The target was a DUF4325 domain-containing protein from Leptospira, possibly just one domain of it.

Target sequence: MTFKIFDHIGKSGLDSDKAVRFINEVVVPNSITSEEKIVLDFFGIHNVNSSFVNALFLNLFVKFGSEIVSNRLKVINCRSNIADIVEAGIDYSFERSKELIAT

Starting antibody Fv: VH: EVQLVESGGDLVKPGGSLKLSCAASGFTFSRVNMSWVRQTPDKRLEWVATIEYLEGSTYYPDSVKGRFTISRDNAKNTLYLQMSSLKSEDSAMYYCARMSWWFPDGLNYWGQGTLVTVSA VL: DIVMTQSPSSLTVTAGEKVTMSCTSSQSVPDDDDDDYDLTWYQQKPGQPPKVLIYWASYRQSGVPDRFTGSGSGTDFTLTISSVQAEDLAVYYCQNEHKGRITFGGGTKLELK

Here is the predicted structure of the unmutated complex.
């Protein structure tokens, strides 16, 4: 299932509280009963900061678990100027979620 | 800036061995999947190996399985391809290329290639 | 393995013309175990390595002009260039990935008159 971040966030991902609400209110309810890919569509997102990206992906990993996210998460339409921050945020959140489970 | 620089291509005889290297910079090498793809003289592209970053799984087509071994050294930011029992049909330009685990955008960056020639 | 067949093998066109090329797979893409269209189009200009144009059959890579459009599903896929420019002279390859195995089409060479 594809989730268009722009429809909920607009062009700038700068508010970590909006990231958490998007995952909890849009992604989780529509993905919890499915085995489909979780596709996050970054079309129209021009800027992000690390707090928004980390909040988005860590919350996703916490809600679904690292195995499900590793097998189902894909990111599309990510602009080159934010791609490194987004990919780093996913990797950080993956490692952070494993630490939370281990404790 | 992303860079992938292949090396180790050479002229070798059938039955010989060769080890290719790919030096990576400008990105977090340890967090991407890496592949070798060769381009034969007739311009066909042939995939030859992939190594995944998360669990280190390796994949090969039947044409090279058992003869080629992909490996990586994350401390040196270097990808390798060990080739043995080389045949004339292995003659090609060998590219290293990267693939994201999270982005489905294929082999999204390629090096310039290193030439391997297998001839009697 | 999935076999990818491209046609035509070459095209010669005038700048500004619309170009269409096809890629056909031996098995449906996606298959029953996968809900995505794991088909990628690459452009290779002379003397350069390939680069991604289109992924998942229809998504443009960052920096790829709007004149490039990918479409299709199942076994039949199409790359369209709405108005060919001189910089579009290249060989175009389709590619599938299925269960970790990668297969390329034979390529379509685009030339200008």
């Amino acid at each position: 299932m594809t989730f268009k971040i722009f429809d909920h966030i607009g062009k700038s991902g700068l508010d970590s509280d909006k990231a958490v609400r998007f995952i909890n209110e849009v992604v989780v309810p529509n993905s919890i009963t499915s085995e489909e890919k979780i596709v996050l569509d970054f079309f129209g997102i021009h800027n992000v900061n690390s707090s928004f990206v980390n909040a988005l992906f860590l919350n996703l990993f916490v809600k679904f678990g690292s195995e499900i996210v590793s097998n189902r998460l894909k990111v599309i339409n990510c602009r080159s100027n934010i791609a490194d921050i987004v990919e780093a945020g996913i990797d950080y959140s993956f490692e952070r979620s494993k630490e939370l489970i281990a404790t | 800036e992303v860079q992938l620089v292949e090396s180790g291509g050479d002229l070798v005889k059938p039955g010989g061995s060769l080890k290719l290297s790919c030096a990576a910079s400008g990105f977090t090498f340890s967090r991407v999947n890496m592949s070798w793809v060769r381009q034969t003289p007739d311009k066909r592209l042939e995939w030859v190996a992939t190594i995944e970053y998360l669990e280190g799984s390796t994949y090969y087509p039947d044409s090279v399985k058992g003869r080629f071994t992909i490996s990586r050294d994350n401390a040196k930011n270097t990808l390798y391809l060990q080739m043995s029992s080389l045949k004339s049909e292995d003659s090609a330009m060998y590219y290293c290329a990267r693939m994201s685990w999270w982005f489905p955008d294929g082999l999204n960056y390629w090096g310039q290639g290193t030439l391997v020639t297998v001839s009697a | 393995d999935i076999v990818m067949t491209q046609s035509p093998s070459s095209l010669t066109v005038t700048a500004g013309e619309k170009v269409t090329m096809s890629c056909t797979s031996s098995q449906s893409v996606p298959d029953d175990d996968d809900d995505d269209y794991d088909l990628t189009w690459y452009q290779q200009k002379p003397g350069q390595p390939p680069k991604v144009l289109i992924y998942w059959a229809s998504y443009r890579q960052s920096g790829v002009p709007d004149r490039f459009t990918g479409s299709g599903s199942g076994t039949d896929f199409t790359l369209t260039i709405s108005s060919v420019q001189a910089e579009d002279l290249a060989v175009y390859y389709c590619q599938n990935e299925h269960k970790g195995r990668i297969t390329f089409g034979g390529g379509t060479k685009l030339e200008l008159k």

The site combined helical residues (including F61, S70 and much of A83 to E95), strand residues (V39 and L73 to I76) and neighbouring loops. Heavy-chain CDR-H3 lay against the helices and strand, while light-chain residues in and beside CDR-L2 gathered around target I76.

Antibody residues are marked HC or LC and numbered sequentially along each chain; unmarked residues belong to the target. All structures and binding effects were predicted from computer models, not measured. Each mutant was built on and compared with the template, the best design up to that point.

## Mutant 1

HC G56S/S57N was combined with LC D34E/S58R. LC D34 had brushed K37, and the other positions had no steady target contact. The modelled interface improved, and this mutant became the template.

LC E34 sat near the like-charged E36, the other new residues stayed off the target, and HC P104 lost its packing on K74. These contacts did not explain the gain.

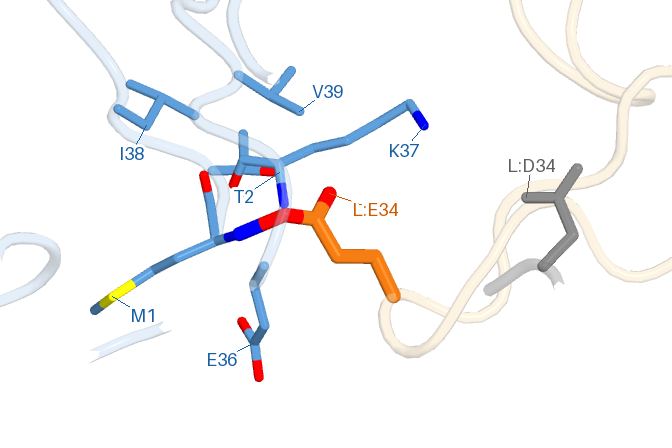
LC D34E near target E36 and K37, with the old binder overlaid on the new pose (old side chain gray, new orange, target blue). Throughout, dashed lines are the polar contacts of just the one model drawn; only those that persist from model to model count as bonds in the text.

## Mutant 2

HC W101L came with LC D31V. HC W101 had hydrogen-bonded to the backbone of S70 and, through its own backbone, to K74; LC D31 had grazed K37. The modelled interface improved, so both edits were carried forward.

HC L101 kept only the K74 bond, and LC V31 still grazed K37. HC S100 lost its hydrogen bond to E87, but HC P104 regained K74, and LC D32 packed on E36 and bonded to the K37 backbone. Better seating of the neighbours may have helped, though neither edit could be credited alone.

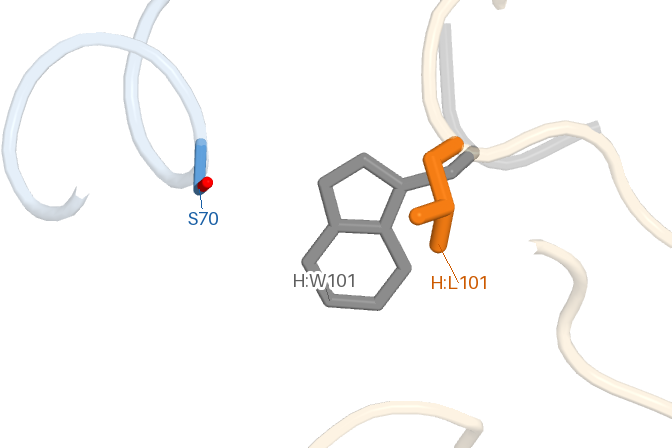
HC W101L beside target S70.

## Mutant 3

The edits were HC R31L/R98I/S100T and LC Y59E. HC R31 had packed on D91 and F94 and formed a salt bridge with E95. HC R98 had paired with E87, which HC S100 just reached, and LC Y59 had packed on I76. The modelled interface deteriorated sharply.

No reliable pose emerged. Removing salt bridges and placing a charge beside hydrophobic I76 were both plausible causes.

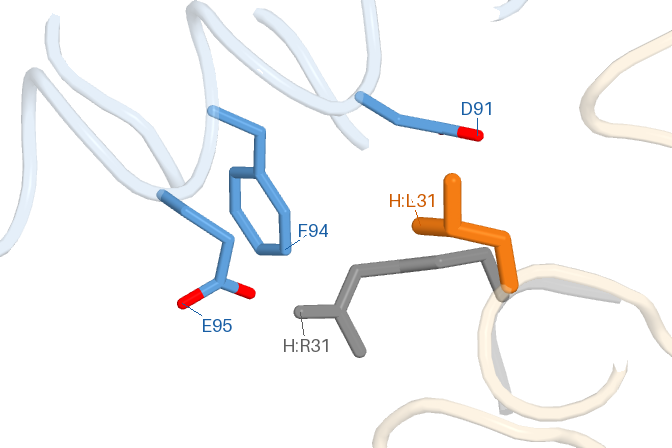
HC R31L overlaid on the template's pose, with target D91, F94 and E95.

## Mutant 4

HC W102L was paired with LC Y55N. HC W102 had packed among F61, S70, L73 and I90, hydrogen-bonded to D91, and made a backbone-to-backbone bond with V75. LC Y55, a framework residue, had covered I76 and bonded to the N77 backbone. A severe deterioration of the modelled interface followed.

The antibody could not be placed with confidence, perhaps because the smaller side chains left hydrophobic surface uncovered.

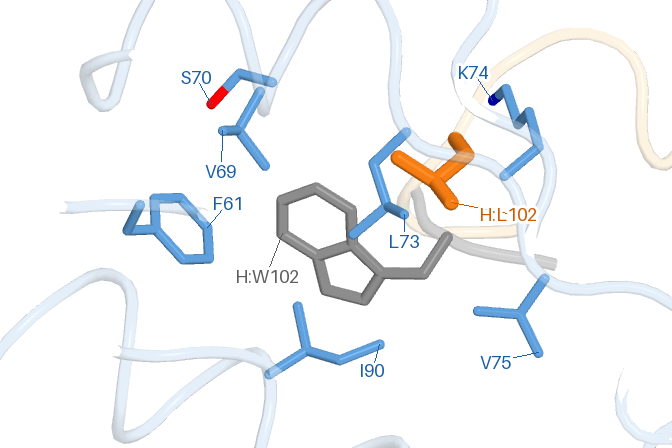
HC W102L overlaid on the template's pose, among target F61, S70, L73 and I90.

## Mutant 5

HC R31S/S100K replaced the arginine lying across D91, F94 and E95 and the serine at the edge of E87. The modelled interface deteriorated.

HC K100 gained packing and a salt bridge with E87, and HC W102 reached F94, but HC S31 only skimmed its helix. HC F103 also lost V86, and LC S62 lost its bond to the S80 backbone. The new charge pair apparently could not repay these losses.

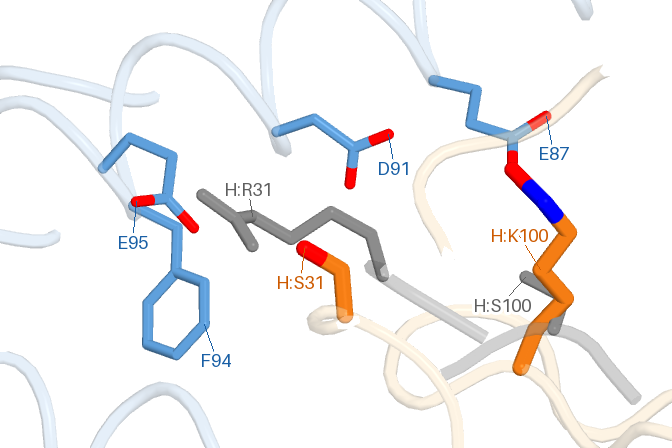
HC R31S/S100K with target E87, D91, F94 and E95.

## Mutant 6

HC W102Y accompanied LC D32W/E34L/W56Q. HC W102 had filled the pocket by F61 and I90, and LC W56 had covered V39, K74 and I76. LC D32 had touched E36 and K37, while LC E34, near E36, had bonded to the M1 backbone. The modelled interface deteriorated greatly.

The pose shifted. HC Y102 kept much of the packing and reached V69, but lost F61 and the D91 bond. LC W32 took over the patch vacated by LC W56, LC Q56 bonded to the N77 backbone, and LC L34 had no steady contact. LC Y55 left I76. The rearranged aromatics probably fitted less well.

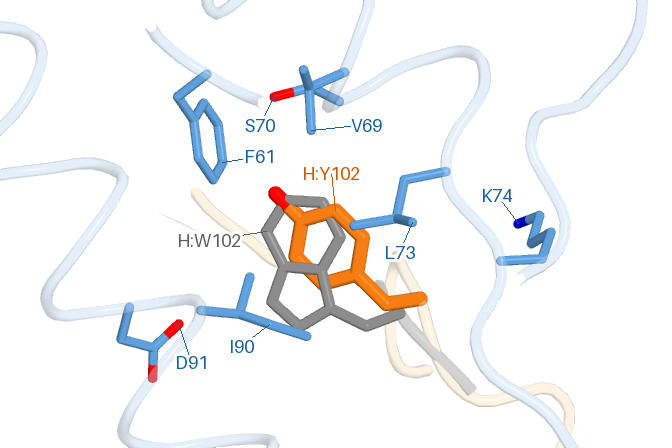
HC W102Y with target F61, V69, L73, I90 and D91.

## Mutant 7

HC F103Y added a hydroxyl to a ring that had packed on V75, A83, V86 and E87. This caused the modelled interface to deteriorate.

The tyrosine hydrogen-bonded to the A83 backbone but kept its packing only on V75. This largely nonpolar pocket seemed unable to house the hydroxyl without displacing the ring.

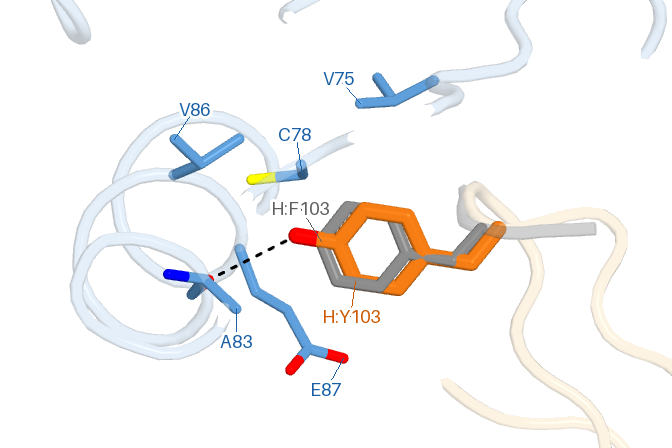
HC F103Y among target V75, A83, V86 and E87.

## Mutant 8

In HC R31V/Y53R/T58I/D105L, the old arginine had spanned D91, F94 and E95, and the tyrosine had lightly touched S70 and F94. The other positions had no steady contact. The modelled interface deteriorated steeply.

HC R53 packed on F94, but HC V31 only brushed D91, and HC I58 and HC L105 stayed off the target. Valine may have been too short, although the other edits could have disturbed the loops.

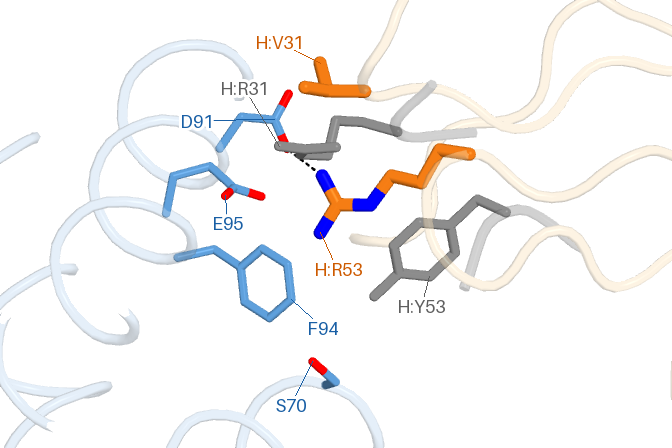
HC R31V/Y53R with target S70, D91, F94 and E95.

## Mutant 9

LC Y55L exchanged the tyrosine that contacted I76 and the N77 backbone. The modelled interface deteriorated drastically.

No trustworthy pose was found. Since this edit stood alone, hydrophobicity by itself appeared insufficient here: leucine offers neither a flat ring nor a hydroxyl.

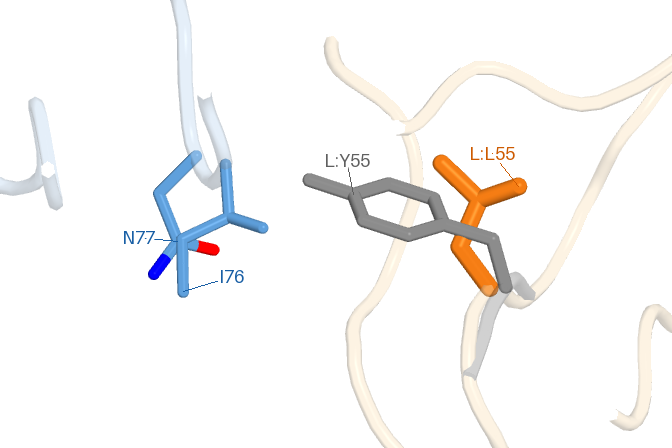
LC Y55L overlaid on the template's pose, beside target I76 and N77.

## Mutant 10

HC T28S joined LC Y55K. The threonine had grazed D91, and the tyrosine had engaged I76 and N77. The result was a large deterioration of the modelled interface.

The pose was uncertain. Lysine can donate hydrogen bonds, but its flexible, charged side chain was probably a poor cover for I76. The part played by HC T28S remained unresolved.

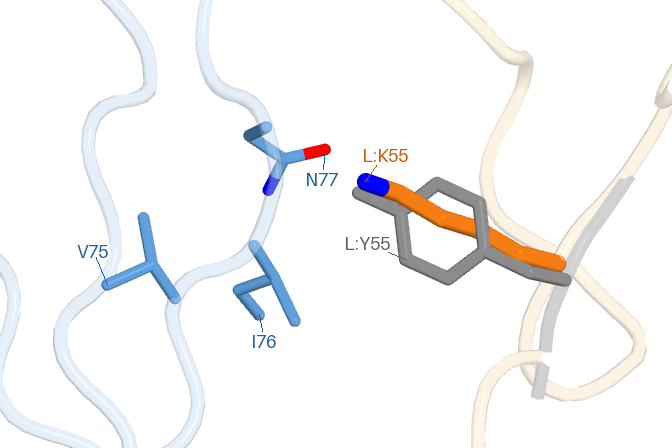
LC Y55K overlaid on the template's pose, near target V75, I76 and N77.

## Mutant 11

HC R31L was tried alone, replacing the arginine that packed on D91 and F94 and paired with E95. The modelled interface improved, making this the new template.

Leucine gave up the salt bridge yet packed on D91, F94 and E95, and HC W102 gained contact with F94. Side-chain packing thus seemed to matter more than charge here, consistent with the poor reach of serine and valine. Mutant 3 had probably suffered from its other edits.

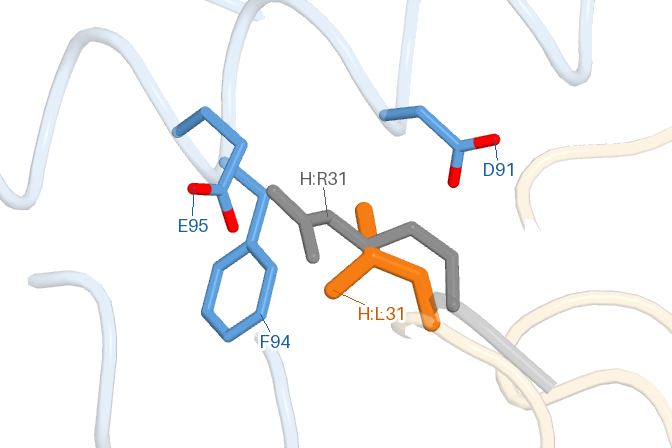
HC R31L against target D91, F94 and E95.

## Mutant 12

HC W102L and LC W56F altered the tryptophan in the F61, L73 and I90 pocket and the one over V39, K74 and I76. The modelled interface deteriorated heavily.

No dependable placement resulted. Leucine could neither fill the same space nor hydrogen-bond to D91, a likely cost, though the smaller ring at LC 56 may have contributed.

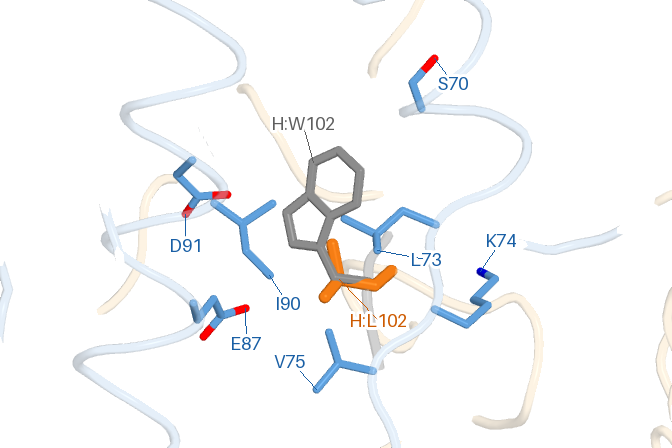
HC W102L overlaid on the template's pose, near target L73, V75, I90 and D91.

## Mutant 13

HC S100N was combined with LC Y55L/W56F/Y59V. The serine had only skirted E87, while the LC aromatics had all packed on I76. Here the modelled interface deteriorated by a wide margin.

The model settled on no convincing pose. LC Y55L had been enough to do this on the previous template, so the other edits could not be judged.

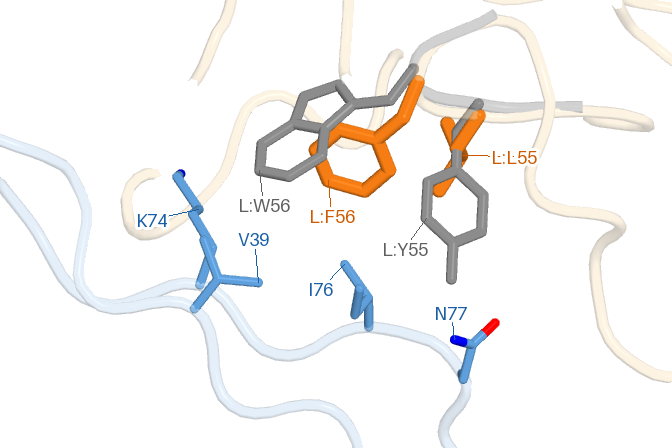
LC Y55L/W56F overlaid on the template's pose, with target V39, K74, I76 and N77.

## Mutant 14

LC Y55N put a small amide in place of the tyrosine at I76 and N77. The modelled interface deteriorated strongly.

Asparagine made no steady target contact. Across the site, HC F103 lost A83 and V86, and HC P104 lost K74, suggesting that the tyrosine also helped seat CDR-H3.

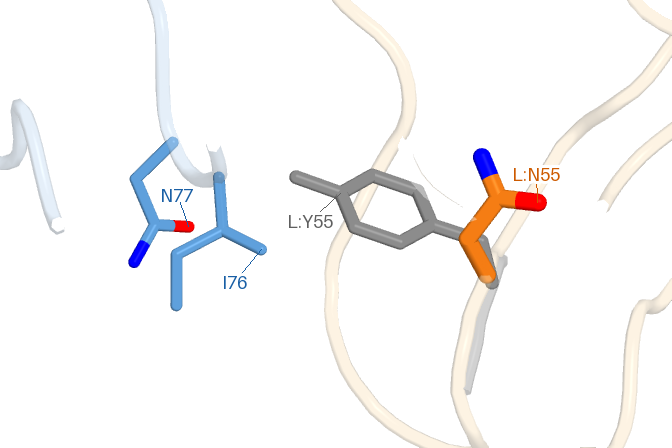
LC Y55N beside target I76 and N77.

## Mutant 15

HC T28S/F103D came with LC Y55N/S62L. HC T28 had hydrogen-bonded to D91, and HC F103 had occupied the pocket by V75 and V86. LC Y55 had engaged I76 and N77, and LC S62 had packed on S80 and bonded to its backbone. A major deterioration of the modelled interface ensued.

The pose could not be established. LC Y55N was already costly alone, and aspartate probably suited a nonpolar pocket bordered by acidic E87 poorly.

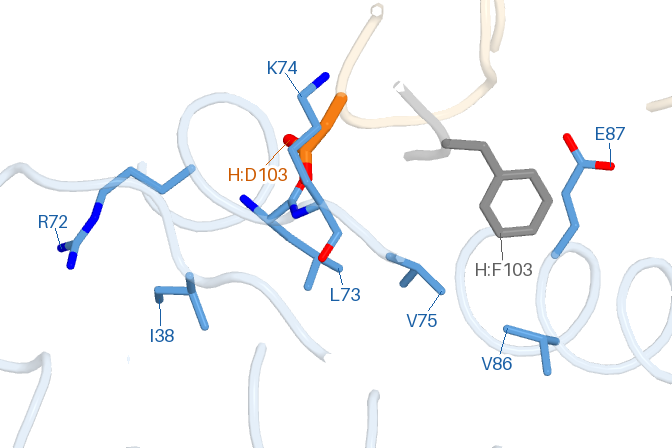
HC F103D overlaid on the template's pose, near target V75, V86 and E87.

## Mutant 16

HC Y53W/F103L changed the tyrosine resting on F94 and the phenylalanine against V75, A83, V86 and E87. The modelled interface deteriorated substantially.

HC W53 still packed on F94, whereas HC L103 retained only a faint contact with V75. An underfilled pocket was the likelier cause, although the edits were not separated.

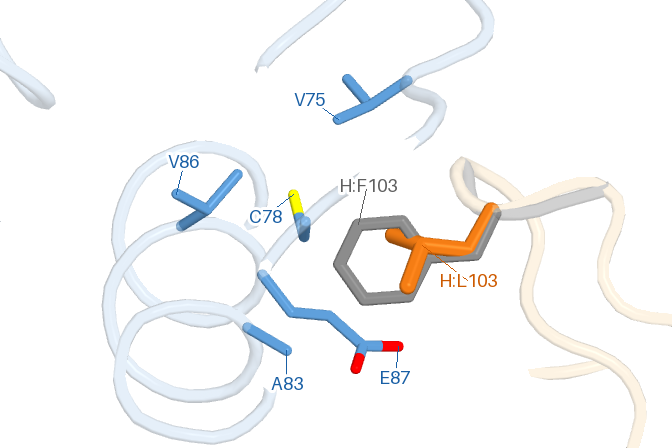
HC F103L with target V75, A83, V86 and E87.

## What the target wanted

The best design was mutant 11, whose confidently modelled interface had improved greatly over the start. It carried HC R31L/G56S/S57N/W101L and LC D31V/D34E/S58R.

Final sequence: VH: EVQLVESGGDLVKPGGSLKLSCAASGFTFSLVNMSWVRQTPDKRLEWVATIEYLESNTYYPDSVKGRFTISRDNAKNTLYLQMSSLKSEDSAMYYCARMSLWFPDGLNYWGQGTLVTVSA VL: DIVMTQSPSSLTVTAGEKVTMSCTSSQSVPVDDEDDYDLTWYQQKPGQPPKVLIYWARYRQSGVPDRFTGSGSGTDFTLTISSVQAEDLAVYYCQNEHKGRITFGGGTKLELK

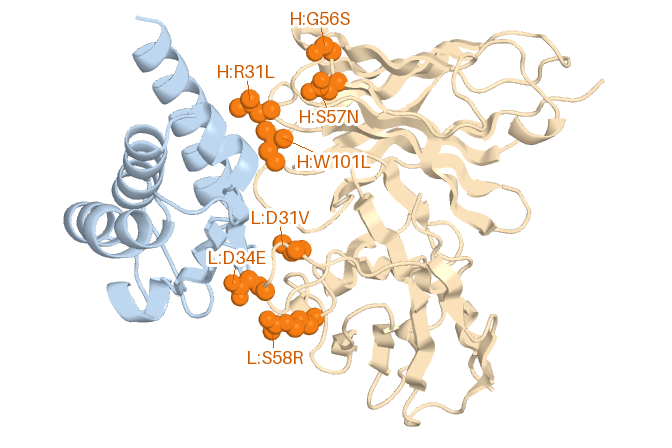
The final complex, with the target pale blue, the binder pale orange and side chains differing from the start as orange spheres.

The predictions favored an interface carried by well-fitted aromatics. Single edits supported tyrosine at LC 55, covering I76 and bonding to N77, and phenylalanine at HC 103, against V75, A83 and V86. Tryptophans at HC 102, in the pocket by F61, L73 and I90, and at LC 56, over V39, K74 and I76, also looked important, though neither was edited alone.

At HC 31, the predictions favored leucine, a nonpolar side chain long enough to pack along D91, F94 and E95. The HC R98 salt bridge to E87 and LC Y59 on I76 seemed worth keeping, on weaker evidence, while HC 101 accepted leucine with its backbone bond intact. The changes to avoid were shrinking the central aromatics, putting polar groups into their nonpolar sites, and trading close packing for an extra hydrogen bond or salt bridge.